The target is the protein with UniProt accession O27280.

Target sequence: MDSMNVPEVLEIKRIVEESESVKTFIFSWDFRREVRPGQFVMVWDFRDEKPMSVSLIDPVRSEIGISIRRVGEFTDRVHGLSEGDLLGIRGPYGRGFELMGRDILLVGGGIGMAPLAALADEATARGMRVDALVAARTADELLFLDRLEAAGVNISTCTDDGSCGFKGFAHERLLTLEENHDMAAVCGPEPMMFQVMRILDERDVPAQLSLERYMKCAVGICGQCCLDDTGFRVCAEGPVFWSQELSRVREFGRYRRDPAGRRVPW

Starting antibody Fv, numbered sequentially along each chain: VH: QVQLQQSGPGLVKPSQTLSLTCAISGDSVSSDSAAWNWIRQSPSRGLEWLGRTYYTSKWYNDYAVSVKSRITINPDTSKNQFSLQLNSVTPEDTAVYYCAREYPGDYYGMDVWGQGTLVTVSS VL: QSVLTQPPSASGTPGQRVTISCSGSSSNIGSYYVYWYQQLPGTAPKLLIYGNDQRPSGVPDRFSGSKSGTSASLAITGLQAEDEADYYCQSYDDSLSGYVFGGGTKLTVL

Structure prediction before any mutation:
Amino acid sequence: MDSMNVPEVLEIKRIVEESESVKTFIFSWDFRREVRPGQFVMVWDFRDEKPMSVSLIDPVRSEIGISIRRVGEFTDRVHGLSEGDLLGIRGPYGRGFELMGRDILLVGGGIGMAPLAALADEATARGMRVDALVAARTADELLFLDRLEAAGVNISTCTDDGSCGFKGFAHERLLTLEENHDMAAVCGPEPMMFQVMRILDERDVPAQLSLERYMKCAVGICGQCCLDDTGFRVCAEGPVFWSQELSRVREFGRYRRDPAGRRVPW
Amino acid sequence: QVQLQQSGPGLVKPSQTLSLTCAISGDSVSSDSAAWNWIRQSPSRGLEWLGRTYYTSKWYNDYAVSVKSRITINPDTSKNQFSLQLNSVTPEDTAVYYCAREYPGDYYGMDVWGQGTLVTVSS
Amino acid sequence: QSVLTQPPSASGTPGQRVTISCSGSSSNIGSYYVYWYQQLPGTAPKLLIYGNDQRPSGVPDRFSGSKSGTSASLAITGLQAEDEADYYCQSYDDSLSGYVFGGGTKLTVL
Repeated sequence: MDSMNVPEVLEIKRIVEESESVKTFIFSWDFRREVRPGQFVMVWDFRDEKPMSVSLIDPVRSEIGISIRRVGEFTDRVHGLSEGDLLGIRGPYGRGFELMGRDILLVGGGIGMAPLAALADEATARGMRVDALVAARTADELLFLDRLEAAGVNISTCTDDGSCGFKGFAHERLLTLEENHDMAAVCGPEPMMFQVMRILDERDVPAQLSLERYMKCAVGICGQCCLDDTGFRVCAEGPVFWSQELSRVREFGRYRRDPAGRRVPW
Repeated sequence: QVQLQQSGPGLVKPSQTLSLTCAISGDSVSSDSAAWNWIRQSPSRGLEWLGRTYYTSKWYNDYAVSVKSRITINPDTSKNQFSLQLNSVTPEDTAVYYCAREYPGDYYGMDVWGQGTLVTVSS
Repeated sequence: QSVLTQPPSASGTPGQRVTISCSGSSSNIGSYYVYWYQQLPGTAPKLLIYGNDQRPSGVPDRFSGSKSGTSASLAITGLQAEDEADYYCQSYDDSLSGYVFGGGTKLTVL
């Protein structure tokens, strides 16, 4: 049996409070095992198991970080943990982001900045120029700004309420920004990603987008993470897709499915 | 500039113990960022990892399953070196033996290698 | 038999692009980073690529690595006479609990 499919019980080495609602949990990691920005792990609190994106990949310190927003019962329990407490981690799973060219645009909404922060670290380490558009509802929800600045990333912000940066949605801010990128990486609320994808497609900027779907097995067997129309499994063929792969998916940006498989609007 | 210098006999009789030493300059065998490996190379098996030793809060060893019952790798902090012992050798253990540093941590690969030592197992 | 499978030989002319494949399984390349080593005649292996596609300082950018699924590839562009060497891929194997190497590819520059 593949050891990646069984949770490894790891000690929480460090906790970073990113905002009032987001914490990064840092673990020691065996870097013989591949981990790439855009992949996810299943986090097990000994009662339930949820997918979480990797937000920190630090081979020098042999550490990974997982950023978790408090949104319900599972994440409330995890946020109540302290350094030295234990969590089960299995993975990583899925296809991560691929870097190309010299100039990359990151567009992140809310917790969607987590995998993009990991990607920014890799891109800057490779000598790429990185521009990031960081979006949130309010200034207090903008994530990773200090970390991105320290890495040399050129940051633009937008907030729905105008409390920081551009007042408006990410795609509206994007229309006012430089168009000269070799690629883009996008992660955030699906309606935001859909609008951003359309703009990037019109500009002929290759884009990769990270999707979220309900997951159970995380290894492509159960089919719970499948996209309509194509049958792509978010846990196996994604969570990162090229915009051209998503252009054939009528579901993307228009509706989602609840755990019972019912269509619900965004 | 880290250098690894190997020493040890090039001829060992069957059923005896193969012993080699790798001396380290420019780094410490007790560095918590490094692992110290032994690898061998033969025409029949190609490159074959044998094991490693490394220090964090204490000394650890990892050994290849194929030789685990016969192998010992020991650090010597006073001489800044590490050794390989392979018991009960047969002609199939004839190979060029290399020591190598894995640094920093497990991600970056084996960045420095010793010069290699041909060990022949023959009567 | 090597755990990772490489073609035993490859060849090219100066200036050409050559690729060397490395085939494994979900217990190694599919889950673990791939490394490449160059071995010139009579010398120890030298690290060429780490982390699937990263070059150590001093390695020319005409060497590049990539990985897809359970397979990896080393590409050499602008082939030069001094690139004539043996090339080995390396990964970690979960079932063997240890590092594993490919059988090596002898590259001849014609």

Every structure and binding outcome here is a computed prediction, not a measurement.

What does light-chain Gln54→Glu/Asp94→Ser do to the starting design?

Prediction: A large predicted loss, so the starting design remains the parent sequence, on which the next variant is built. Light-chain Gln54 originally grazes target Arg126, and light-chain Asp94 hydrogen-bonds to target Ser3. The variant cannot be placed reliably on the target, leaving no new contacts to explain the loss.

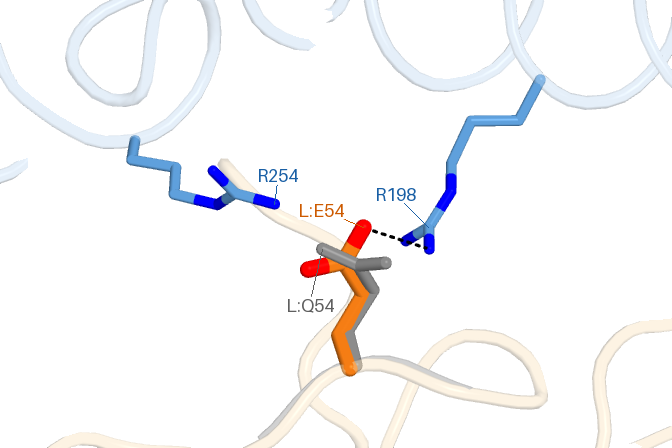
Light-chain Gln54→Glu with target Arg198 and Arg254, the old binder overlaid on the new pose (old side chain gray, new one orange, target residues blue). These views use one predicted model apiece and draw its polar contacts as dashes; only those that persist from model to model count as bonds in the text.

What if light-chain Asp94→Ser is paired with heavy-chain Tyr60→Asp?

Prediction: The modelled interface improves, and this variant becomes the parent sequence. Light-chain Ser94 gives up the hydrogen bond to target Ser3, while heavy-chain position 60 has no lasting contact before or after. The contacts do not explain the gain, but tolerance of Ser94 here casts suspicion on light-chain Glu54 in the previous variant.

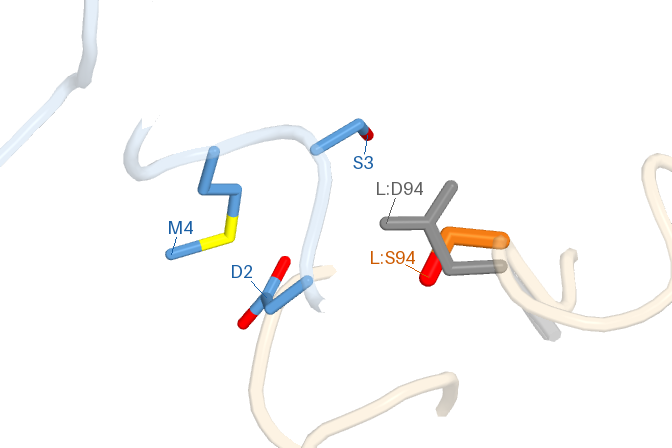
Light-chain Asp94→Ser with target Asp2, Ser3 and Met4.

How does heavy-chain Asp60→Tyr fare alongside light-chain Asp53→Glu/Gln54→Arg?

Prediction: The combination is computed to be strongly unfavorable and is dropped. Light-chain Glu53 keeps the aspartate's salt bridge to target Arg126 but sits near target Glu122, which may repel it. Light-chain position 54 now brushes target Ala125 instead of Arg126, and the binding pose shifts. No single mutation can be blamed.

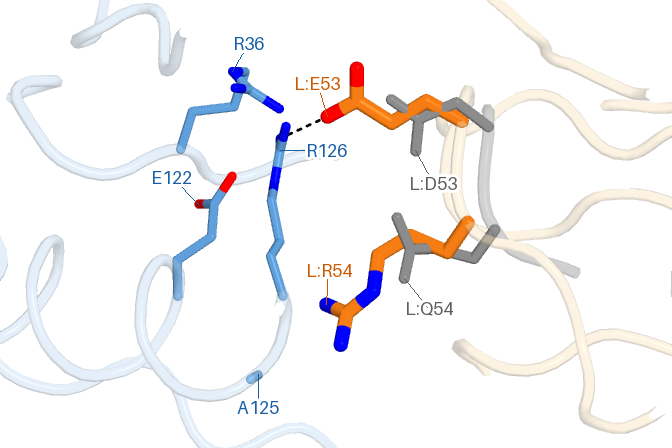
Light-chain Asp53→Glu/Gln54→Arg with target Arg36, Glu122, Ala125 and Arg126.

What follows from heavy-chain Asp60→Tyr with light-chain Ser31→Asn?

Prediction: The pair is predicted to destabilize the complex, so the parent sequence stays. Light-chain Asn31 preserves the backbone-to-backbone hydrogen bond with target Glu34 and adds packing against target Met4, while heavy-chain position 60 still has no steady contact. Nothing in these contacts accounts for the loss.

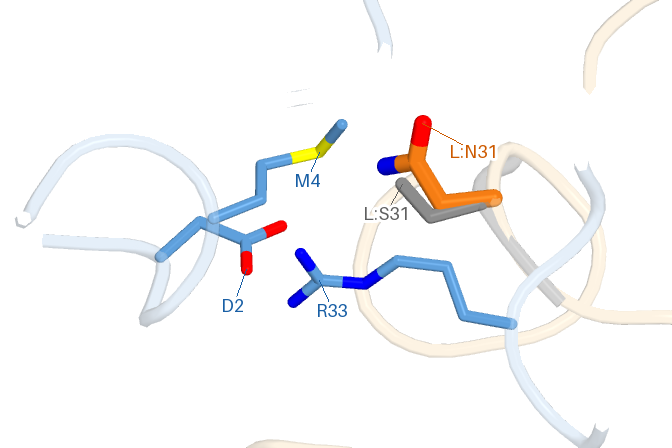
Light-chain Ser31→Asn with target Asp2, Met4 and Arg33.

What does heavy-chain Asp62→Glu do alone?

Prediction: Computed binding is essentially unchanged, and the parent sequence is retained. Aspartate at this framework position hardly reaches target Arg32, whereas glutamate, one methylene longer, forms a salt bridge with it. Elsewhere, heavy-chain Pro104 gains packing against target Val60, and heavy-chain Tyr108 loses its contact with target Pro59. These changes may offset one another.

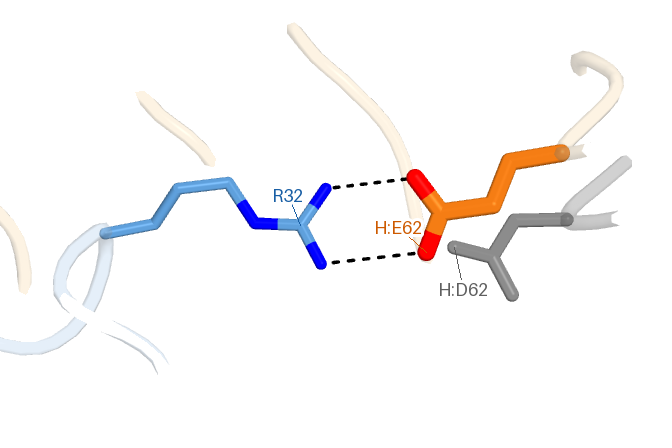
Heavy-chain Asp62→Glu with target Arg32.

How does the complex respond to heavy-chain Asp60→Tyr with light-chain Asp53→Asn/Gln54→Trp?

Prediction: The modelled interface deteriorates, and the variant is set aside. Light-chain Trp54 lies against target Ala125 and Arg126, and heavy-chain Tyr107 gains contact with target Phe31. However, light-chain Asn53 offers target Arg126 only a hydrogen bond in place of a salt bridge. The added packing may not repay the lost charge pairing, although the heavy-chain reversion could also contribute.

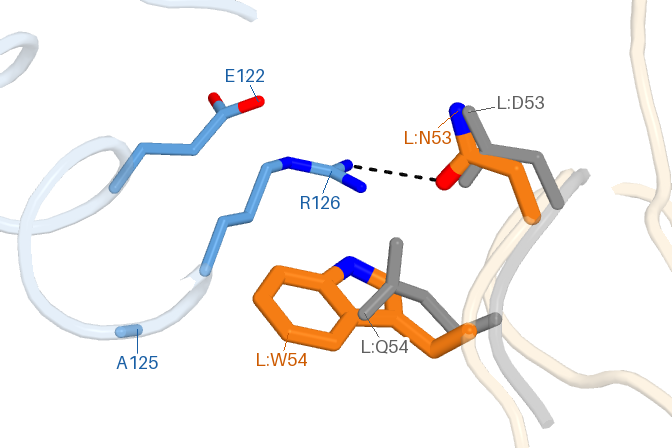
Light-chain Asp53→Asn/Gln54→Trp with target Glu122, Ala125 and Arg126.

What happens when heavy-chain Asp62→Glu comes with light-chain Ser94→Asn?

Prediction: A slight predicted gain, and both mutations enter the parent sequence. Heavy-chain Glu62 again forms a salt bridge with target Arg32, and light-chain Asn94 in CDR-L3 restores the hydrogen bond to target Ser3 that serine lacks. Since Glu62 alone is neutral, Asn94 probably tips the balance, perhaps by supplying that bond without the original aspartate's charge.

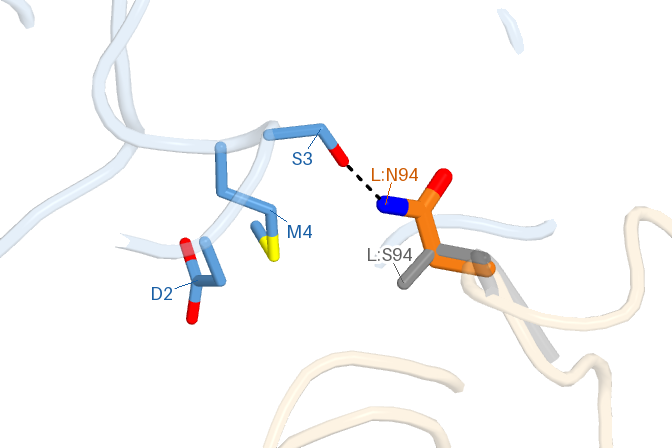
Light-chain Ser94→Asn with target Asp2, Ser3 and Met4.

Where does heavy-chain Gly105→Arg/Tyr107→Leu with light-chain Tyr32→Ile lead?

Prediction: These mutations are predicted to destabilize the complex severely and are discarded. In the parent sequence, heavy-chain Gly105 skims target Pro59 and Ser62, heavy-chain Tyr107 rests on that proline, and light-chain Tyr32 lies against target Arg32 and Arg33. No dependable pose emerges for the variant. Branched aliphatic side chains may be poor substitutes for broad aromatic rings, but the effects are not separated.

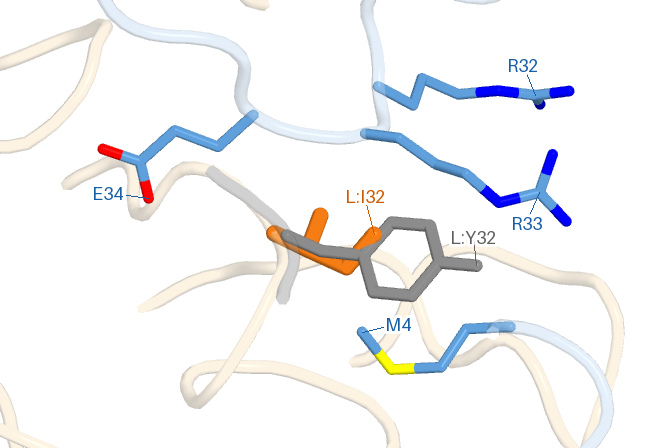
Light-chain Tyr32→Ile with target Met4, Arg32, Arg33 and Glu34.

What about heavy-chain Asp60→Tyr/Gly105→Ser with light-chain Gln54→Arg?

Prediction: The modelled interface holds about level, and the parent sequence stands. Heavy-chain Ser105 hydrogen-bonds to the backbone of target Pro59, and heavy-chain Asp106 gains a salt bridge to target Arg32. Where glutamine only grazes target Arg126, light-chain Arg54 packs against it and hydrogen-bonds to the backbone of target Ala125. Repulsion between Arg54 and Arg126, or the loss of heavy-chain Asp60, may cancel the benefit.

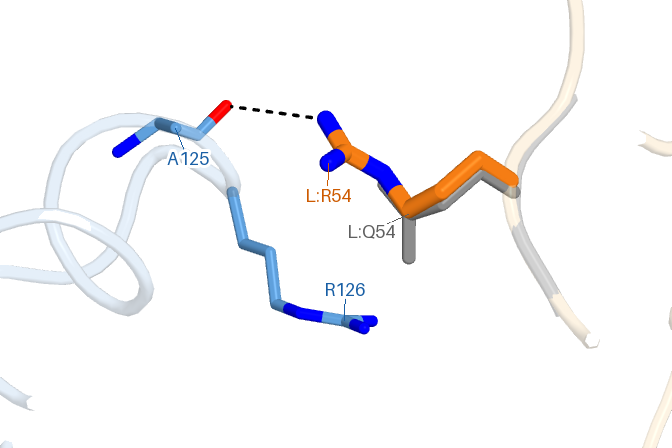
Light-chain Gln54→Arg with target Ala125 and Arg126.

How does heavy-chain Asp60→Tyr/Gly105→Arg fare with light-chain Tyr35→Phe/Gln54→Arg?

Prediction: The set is computed to be slightly favorable, and all four mutations pass into the parent sequence. Light-chain Arg54 and heavy-chain Asp106 make the contacts just described, and light-chain Tyr32 gains packing against target Met4. Heavy-chain Arg105, like glycine, only skims target Pro59 and Ser62, while light-chain Phe35 loses the tyrosine's faint contact with target Phe31. Only Arg105 and Phe35 distinguish this variant from the previous one, and their own contacts do not explain its edge.

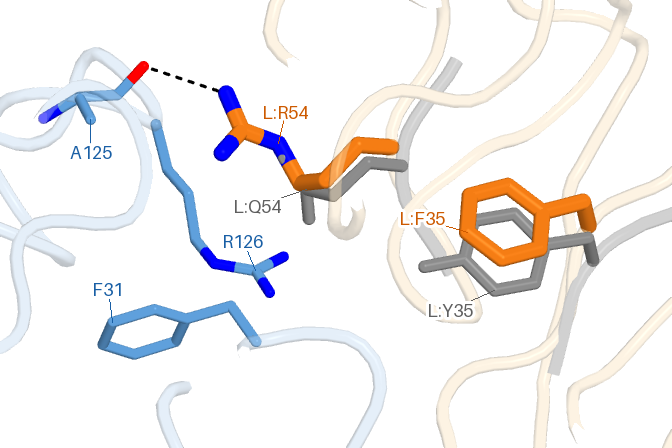
Light-chain Tyr35→Phe/Gln54→Arg with target Phe31, Ala125 and Arg126.

What is the effect of light-chain Phe35→Tyr/Tyr99→Glu?

Prediction: The modelled interface deteriorates sharply, and neither mutation is kept. In the parent sequence, light-chain Tyr99 lies against target Arg32, while light-chain Phe35 has no steady contact. The variant has no trustworthy pose. Glutamate might seem a natural partner for arginine, but heavy-chain Glu62 and Asp106 already pair with this one, so an aromatic surface is plausibly more useful than another acid.

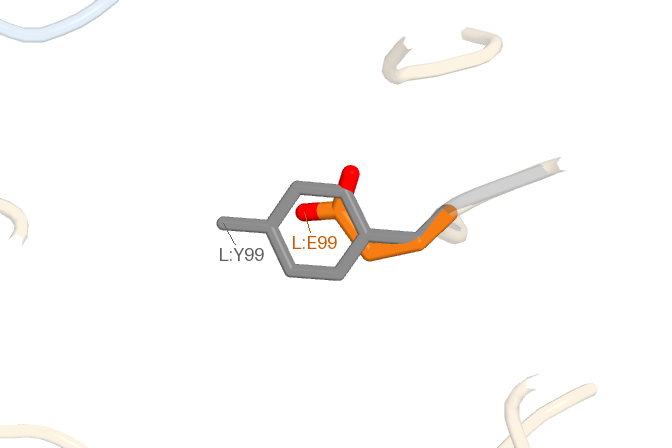
Light-chain Tyr99→Glu, with the old binder overlaid on the new pose and no target residue close enough to draw.

And what of light-chain Phe35→Tyr/Gly98→Ala?

Prediction: There is no appreciable predicted change, and the parent sequence is retained. Neither position steadily contacts the target before or after. Unless the mutations cancel each other, both are tolerated, which points to light-chain Tyr99→Glu as the main cause of the preceding loss.

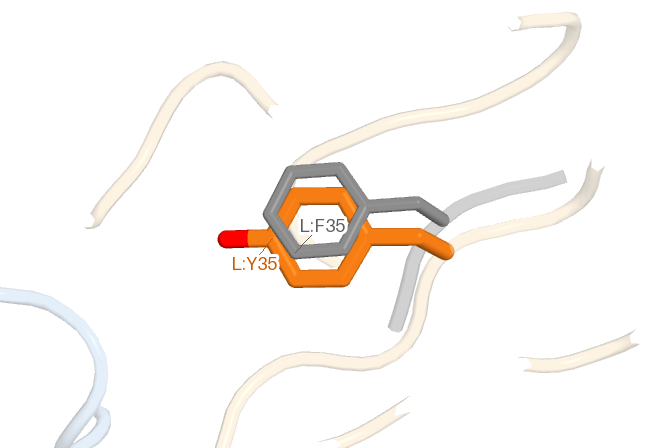
Light-chain Phe35→Tyr, with no target residue near enough to show.

What results from heavy-chain Tyr108→Leu with light-chain Phe35→Tyr?

Prediction: A predicted loss, leaving the parent sequence in place. Heavy-chain Tyr108 in CDR-H3 covers target Pro59 and Val60, whereas leucine holds on to neither. Heavy-chain Asp106 gains a backbone-to-backbone hydrogen bond with target Arg32, apparently too little to compensate. With light-chain position 35 still lacking a steady contact, the missing ring is the likelier cause.

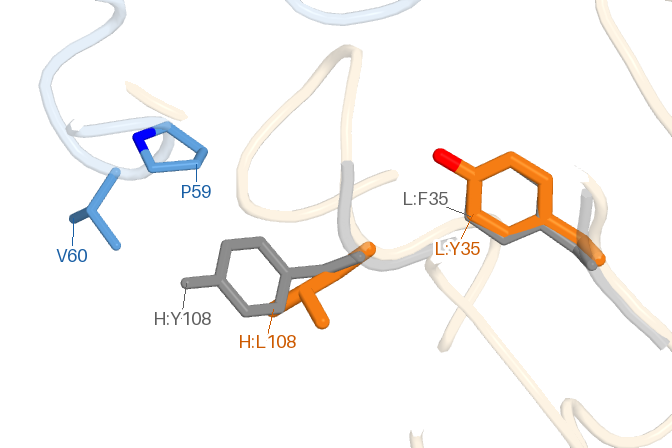
Heavy-chain Tyr108→Leu and light-chain Phe35→Tyr with target Pro59 and Val60.

What does heavy-chain Ala35→Gly do together with light-chain Phe35→Tyr?

Prediction: This variant is predicted to destabilize the complex slightly and is not adopted. Neither position has a lasting target contact in either form, so the contacts offer no explanation. Glycine might loosen CDR-H1, but that is conjecture.

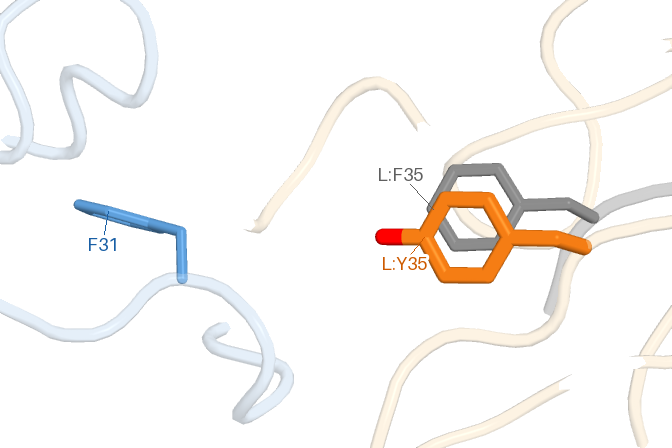
Light-chain Phe35→Tyr with target Phe31.

The best design overall is the last parent sequence: VH: QVQLQQSGPGLVKPSQTLSLTCAISGDSVSSDSAAWNWIRQSPSRGLEWLGRTYYTSKWYNEYAVSVKSRITINPDTSKNQFSLQLNSVTPEDTAVYYCAREYPRDYYGMDVWGQGTLVTVSS VL: QSVLTQPPSASGTPGQRVTISCSGSSSNIGSYYVFWYQQLPGTAPKLLIYGNDRRPSGVPDRFSGSKSGTSASLAITGLQAEDEADYYCQSYDNSLSGYVFGGGTKLTVL

It carries heavy-chain Asp62→Glu/Gly105→Arg and light-chain Tyr35→Phe/Gln54→Arg/Asp94→Asn, with heavy-chain position 60 back at its original tyrosine. It shows a large predicted gain over the start, and its interface is modelled with confidence.

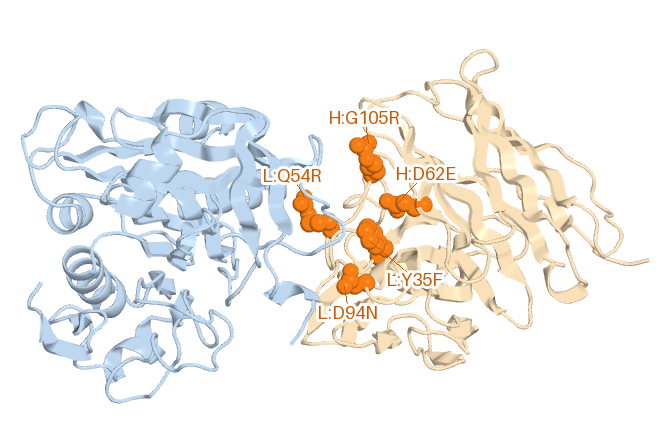
The final complex, with the target pale blue, the binder pale orange and side chains that differ from the start as orange spheres.

The predictions favor a binder that surrounds the target loop from Phe31 to Val35 with aromatic rings and complementary charges. Light-chain Tyr32, Tyr33, Tyr92 and Tyr99 pack around target Arg32, while heavy-chain Glu62 and Asp106 form salt bridges with it. Light-chain Ser31 and Tyr33 hydrogen-bond to the loop's backbone, and light-chain Asn52 and Lys67 give target Glu34 a hydrogen bond and a positive partner. Target Pro59 and Val60 suit the rings of heavy-chain Pro104, Tyr107 and Tyr108.

Elsewhere, the models favor a short acid at light-chain position 53 for target Arg126 and, modestly, a neutral hydrogen-bonding side chain at light-chain position 94 for target Ser3. Light-chain Arg54 is accommodated beside Asp53, though it has no isolated benefit. The changes to avoid, each seen only in combination, are aliphatic or acidic replacements for the contacting tyrosines, substitutions of light-chain Asp53, and glutamate at light-chain position 54.